A phenylalanine near the C-terminus, at the end of a strand, was the most distinctive residue of the site on the target, a DUF3862 domain-containing protein from Paenibacillus. The site lay mostly across strands, bordered by loops and part of a helix, and the binder was a nanobody of 124 residues. All structures were modelled, and every verdict rested on a computed assessment of the interface, not on a measured affinity.

Target sequence: MESPSGNTGSAEKVEITKEKYDKINNGMTYKEIIKIVGGKGETITETGEEGSDLHGIGVMYRGKGEVGASATFIFVGDKLQAKSQFGLQ

Starting nanobody: QVQLQESGGGLVQAGGSLRLSCAASGRTFLILLMGWFRQAPGKEREFVAAVNWYDGSTYYADSVKGRFTISRDNAKNTVFLQMNSLKPEDTAVYYCAGNLDLTPDGKADKVDYWGKGTQVTVSS

Residues were numbered sequentially along each chain, without an antibody scheme. In the starting model, that phenylalanine, F86, lay against the binder's Y59 and L102. CDR1 and CDR2 rested on the target's strands, while CDR3 made backbone hydrogen bonds along target residues 84 to 87 and salt bridges to K18 on the helix. Each variant was made from the running best and compared with it. Substitutions always refer to the binder.

The first variant combined N52H and S57N in CDR2 with P104G in CDR3, and predicted affinity increased greatly. N52 had made no steady contact, whereas the longer histidine hydrogen-bonded to the target's T72. Position 57 stayed clear of the target, and G104 only grazed E66, against which the proline had packed. The new bond was a plausible contributor, although this variant could not apportion credit. All three substitutions entered the running best.

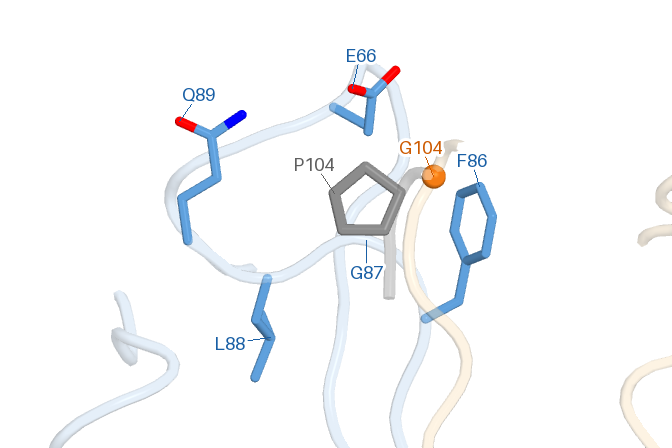
P104G near the target's E66, F86 and G87, with the old side chain in gray, the new one in orange and target residues in blue. Each close-up shows one of several predicted models, with close polar atoms joined by dashes; the text counts only contacts that most of the models share.

M34S in CDR1, Y54L in CDR2 and D109V in CDR3 were together strongly disfavored by the calculation. Position 34 made no steady contact in either form. Y54 had covered the target's I44 and T45, but leucine reached only I44. Valine removed D109's salt bridge to the target's K18, and the binder's D101 lost its own. Reduced packing and lost charge pairing could both have mattered.

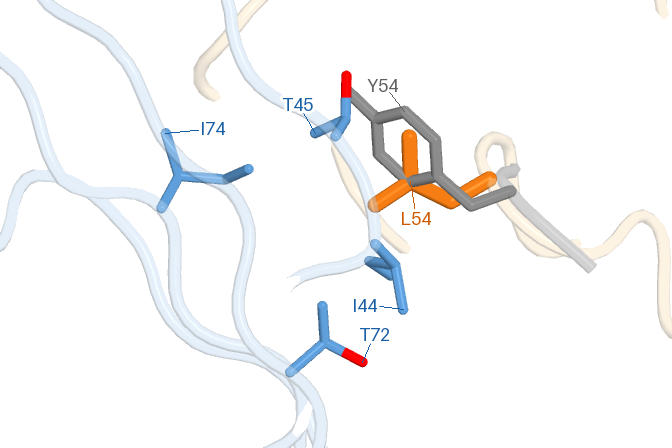
Y54L beside the target's I44, T45, T72 and I74.

With T103D in CDR3, predicted affinity decreased. Threonine had only brushed the target's Q85, F86 and G87, and aspartate stayed similarly peripheral. The contacts offered no clear explanation, although another acid in an already acidic loop may have been costly.

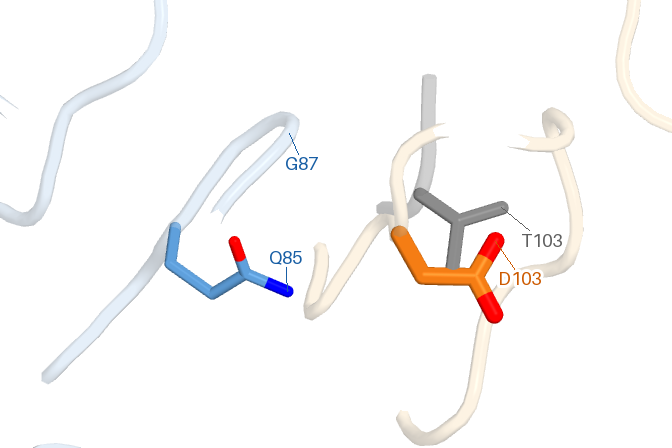
T103D with the target's Q85 and G87.

The calculation disfavored L102D, also in CDR3. Leucine had packed against the target's F86 while its backbone bonded to Q85 and G87. Aspartate kept contact with all three, but set a carboxylate against an aromatic ring, probably a poor exchange for a nonpolar group. The binder's D109 also lost its salt bridge to K18.

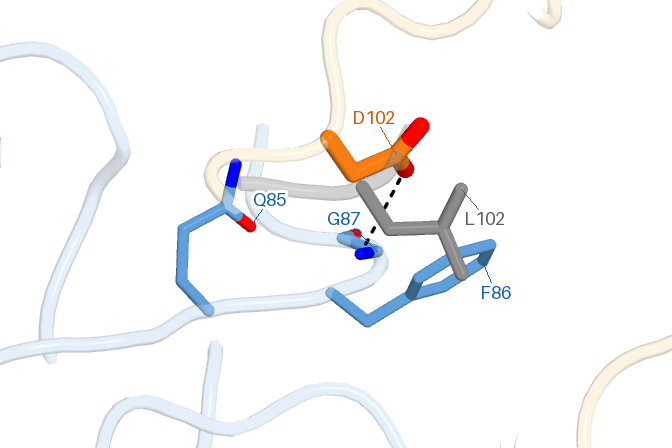
L102D against the target's Q85, F86 and G87.

Lengthening the neighboring acid, D101E, caused a large decrease in predicted affinity. Aspartate had formed a salt bridge with the target's K18 and a hydrogen bond with Q85, while glutamate bonded to Y21 instead. The binder's L100 lost its backbone pairing with Q85, and D109 its salt bridge. Charge alone seemed insufficient, with the extra methylene apparently misplacing the carboxylate.

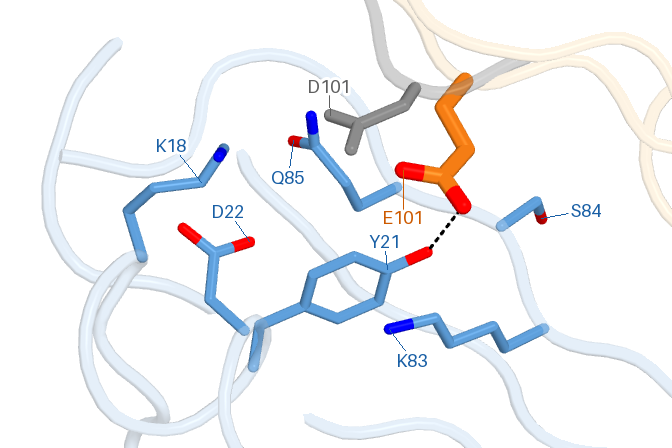
D101E among the target's K18, Y21, D22 and Q85.

L30G in CDR1 was heavily disfavored by the calculation. Leucine had rested on the target's I74, Q81 and A82, which glycine scarcely reached, and the binder's D101 lost its bonds to K18 and Q85. Removing the side chain entirely may have loosened the loop and shifted the nanobody's seating.

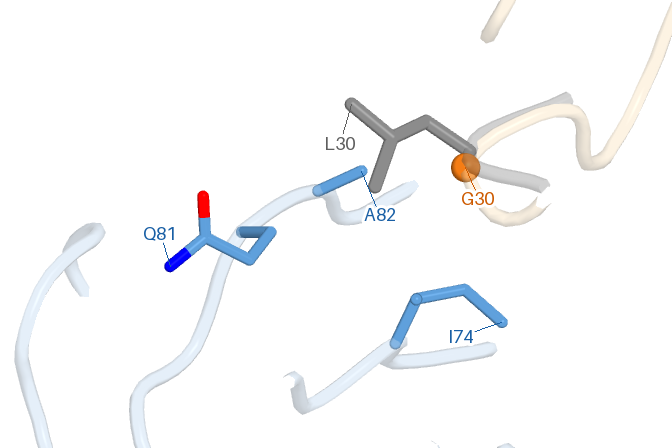
L30G near the target's I74, Q81 and A82.

For D55T in CDR2, predicted affinity increased. Aspartate had made only glancing contact with the target's M60, whereas threonine packed against it. An uncharged side chain bearing a methyl group was presumably a better neighbor for methionine. This variant became the running best.

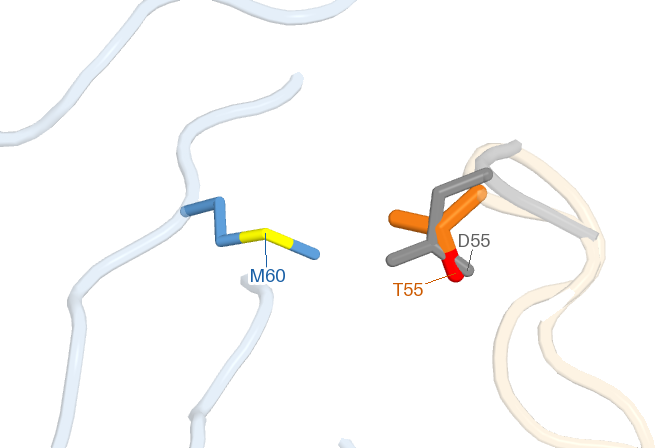
D55T next to the target's M60.

T103D, tested again on this new background, was disfavored by the calculation. Both residues merely skirted the target's Q85, F86 and G87. Elsewhere, the binder's D101 exchanged its salt bridge to K18 for a hydrogen bond to Y21, and H52 left M60. The repeated result suggested that aspartate was unsuitable here despite making little direct contact.

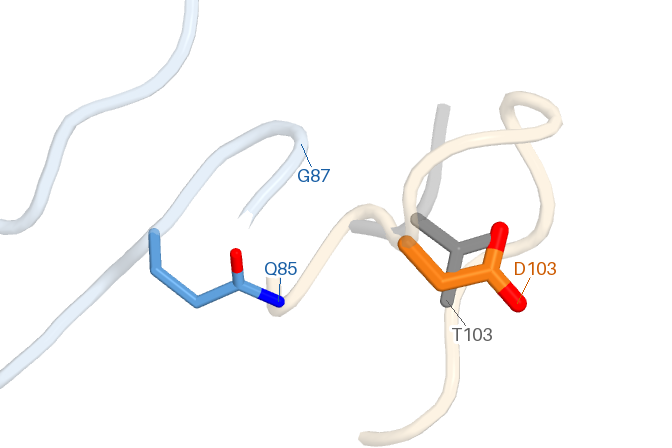
T103D on the T55 background, with the target's Q85 and G87.

L30N left predicted affinity essentially unchanged, and the running best was retained. Asparagine touched the target's I74, Q81 and A82 only lightly, and the binder's R27 lost a hydrogen bond to Q81. Leucine's packing therefore appeared dispensable, and the earlier glycine penalty more likely reflected loop flexibility than lost hydrophobic contact.

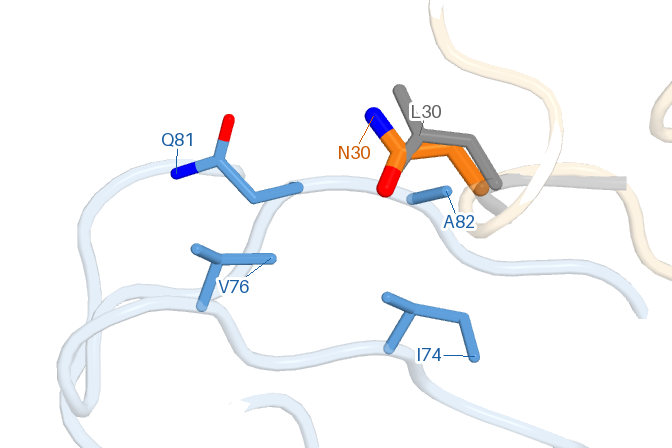
L30N near the target's I74, V76, Q81 and A82.

A variant carrying L33P in CDR1 with H52D and Y54F in CDR2 was strongly disfavored by the calculation. No reliable binding arrangement emerged, so the new contacts could not be read. Previously, L33 had lain close to the target's S84, H52 had engaged M60 and T72, and Y54 had covered I44 and T45. Proline could have distorted the backbone, or aspartate mismatched the methionine, but no single cause was isolated.

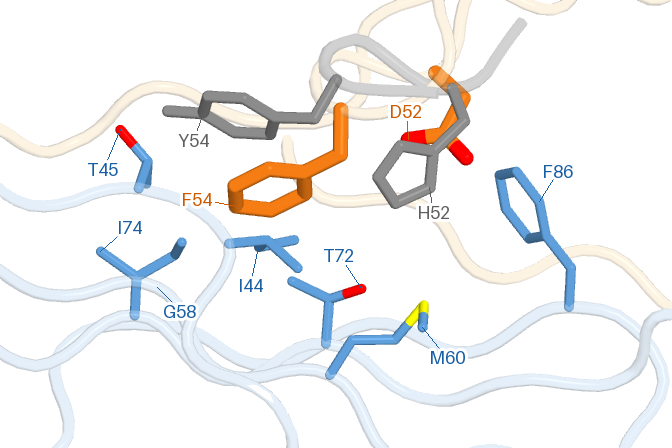
Y54F and H52D with the target's I44, T45, M60 and T72.

Restoring the original asparagine, H52N, sharply decreased predicted affinity. Histidine had packed on the target's M60 and hydrogen-bonded to T72, whereas asparagine hardly reached T72. The binder's D101 also lost its salt bridge. This reversion isolated the value of H52, whose ring seemed to supply both reach and a polar partner for the threonine hydroxyl.

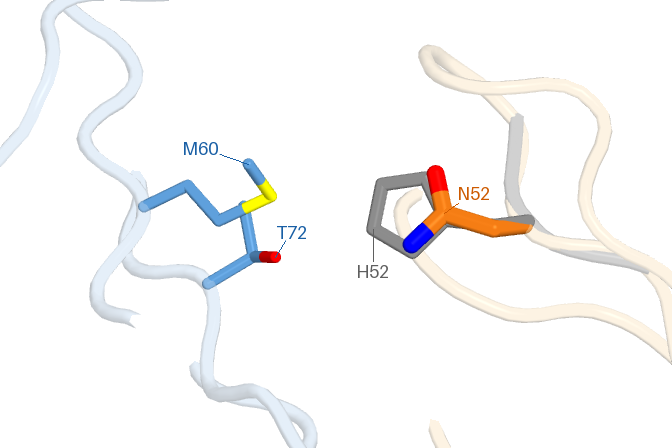
H52N beside the target's M60 and T72.

L102R was markedly disfavored by the calculation. Arginine preserved leucine's backbone bonds to the target's Q85 and G87 and still lay against F86, so the contacts did not explain the decline. Since aspartate had also been disfavored, this position probably needed a nonpolar side chain rather than a charge of either sign.

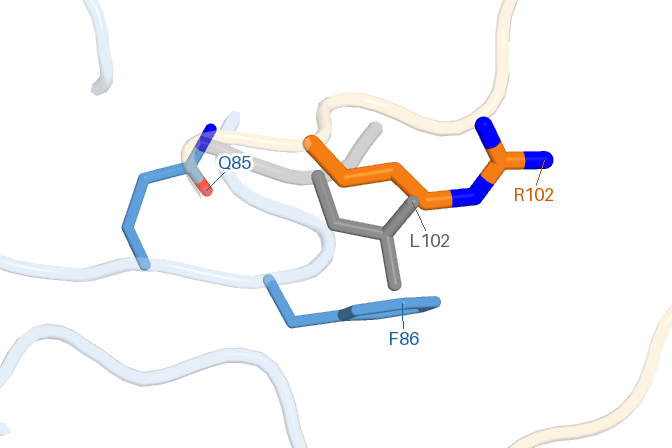
L102R against the target's Q85 and F86.

Predicted affinity decreased steeply with L32H in CDR1. Leucine had sat among the target's T72, I74, A82, K83 and S84. Histidine kept those neighbors and added hydrogen bonding to S84, but the binder's R27, L30 and H52 lost contacts. The new bonding apparently did not repay the cost of fitting a rigid, polar ring into this partly hydrophobic patch.

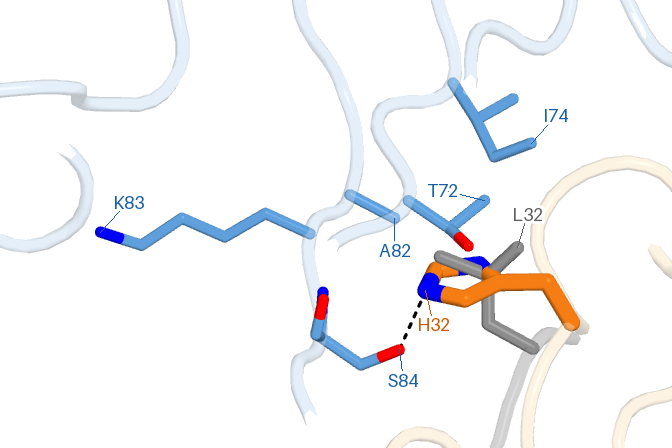
L32H among the target's T72, I74, A82, K83 and S84.

M34T in CDR1 was favored by the calculation. Neither residue contacted the target steadily, but the backbone of the adjacent L33 gained a hydrogen bond to the target's S84, while H52 and T55 ceased packing on M60. The benefit was probably indirect, perhaps through the β-branched threonine repositioning the end of the loop. The earlier serine here had been confounded by other substitutions. T34 was carried into the running best.

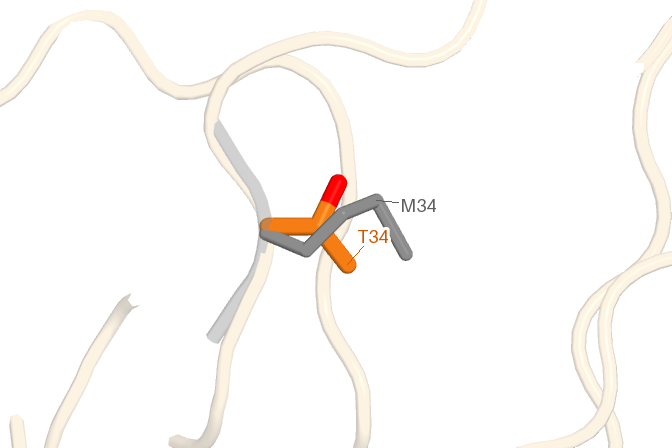
M34T, with no target residue close enough to be drawn.

L32G produced a large decrease in predicted affinity. Glycine gave up leucine's packing on the target's strands, retaining only faint contact with T72 and S84, and the binder's F29 withdrew from T45 and T47. Together with the histidine result, this suggested that position 32 needed both bulk and nonpolar character.

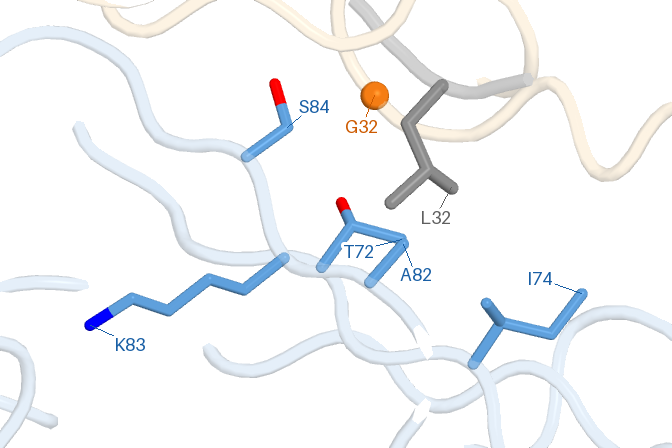
L32G facing the target's T72, I74, A82, K83 and S84.

The calculation strongly disfavored L100D in CDR3. Like leucine, aspartate bonded through its backbone to the target's S84 and Q85, but the binder's L33 lost its bond to S84. With the direct contacts unchanged, the side chain may have mattered mainly for supporting the binder's own loops.

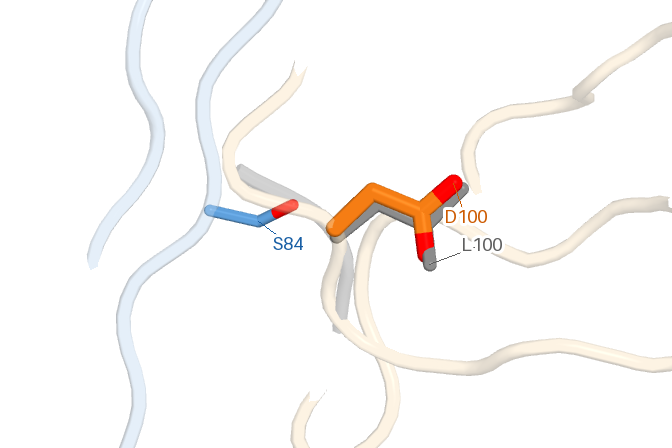
L100D near the target's S84.

With L100F, predicted affinity decreased, though less than with aspartate. The backbone bonds to the target's S84 and Q85 again survived, while the binder's L33 traded its hydrogen bond for packing on those residues. Nonpolar character seemed to soften the penalty, but the larger ring may have displaced its neighbors.

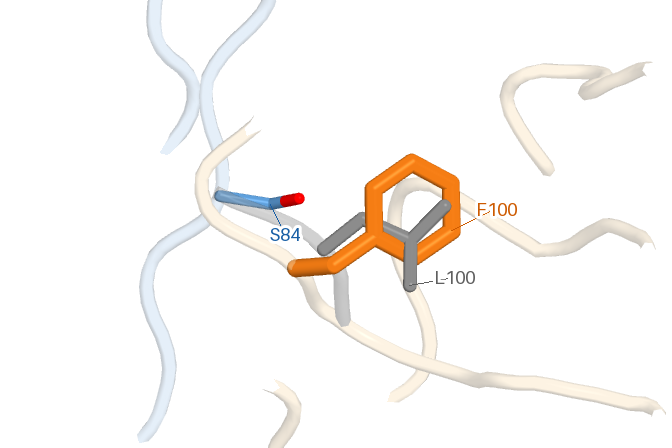
L100F near the target's S84.

The combination of L30M in CDR1 with D101T and G104A in CDR3 greatly decreased predicted affinity. Methionine packed on the target's Q81 instead of I74 and A82, and alanine settled against E66. Threonine lacked D101's salt bridge to K18 and its hydrogen bond to Q85, and the binder's L100 lost its backbone pairing. These losses resembled those of D101E, although the other substitutions could have contributed.

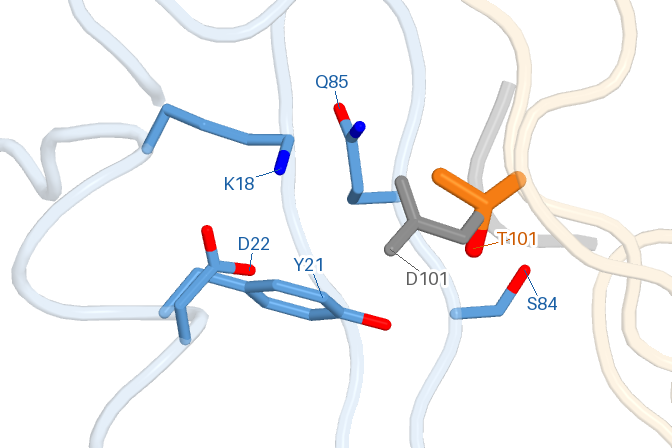
D101T among the target's K18, Y21, D22, S84 and Q85.

L30P was strongly disfavored by the calculation. Proline kept contact with the target's I74 but not A82, while the binder's R27 lost Q81 and F29 lost T45 and T47. As asparagine had been tolerated and glycine had not, position 30 seemed more sensitive to backbone geometry than to polarity.

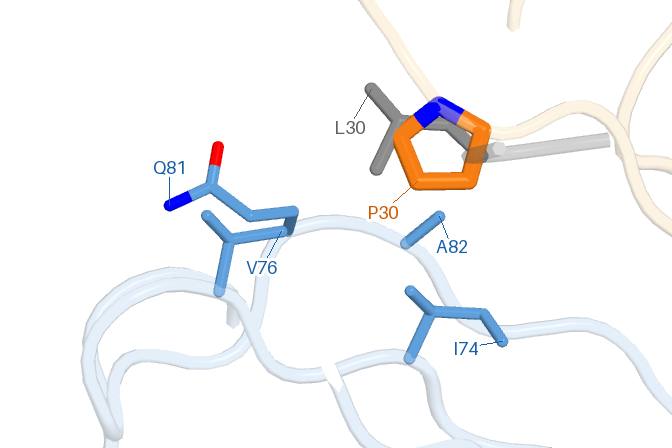
L30P near the target's I74, V76, Q81 and A82.

The best design overall carried M34T, N52H, D55T, S57N and P104G. Its predicted affinity was far higher than that of the starting nanobody, and its interface was modelled with confidence.

Final nanobody: QVQLQESGGGLVQAGGSLRLSCAASGRTFLILLTGWFRQAPGKEREFVAAVHWYTGNTYYADSVKGRFTISRDNAKNTVFLQMNSLKPEDTAVYYCAGNLDLTGDGKADKVDYWGKGTQVTVSS

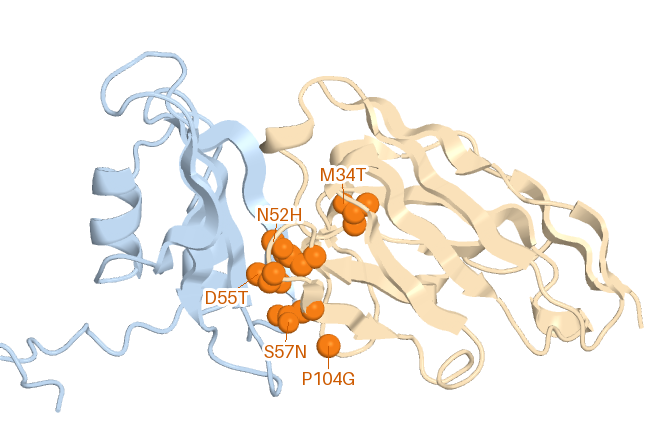
The final complex, with the target in pale blue, the binder in pale orange and side chains that differ from the start as orange spheres.

Against this target, the predictions favored nonpolar packing on the strands, combined with a CDR3 backbone bonded along S84 to G87. In the binder, leucine was preferred at position 32 over the target's I74 and A82, at 102 against F86, and at 100, where it seemed to play a supporting role. Histidine at 52 suited the target's T72, and the short acid D101 suited K18 and Q85. Threonine was favored at 55 and, apparently indirectly, at 34. The binder's R27, F29, Y54, Y59 and D109 also carried the modelled interface, though none was tested alone. The calculations argued against charge at 102, aspartate at 100 or 103, an aromatic ring at 100, a longer acid at 101, glycine or histidine at 32, and glycine or proline at 30.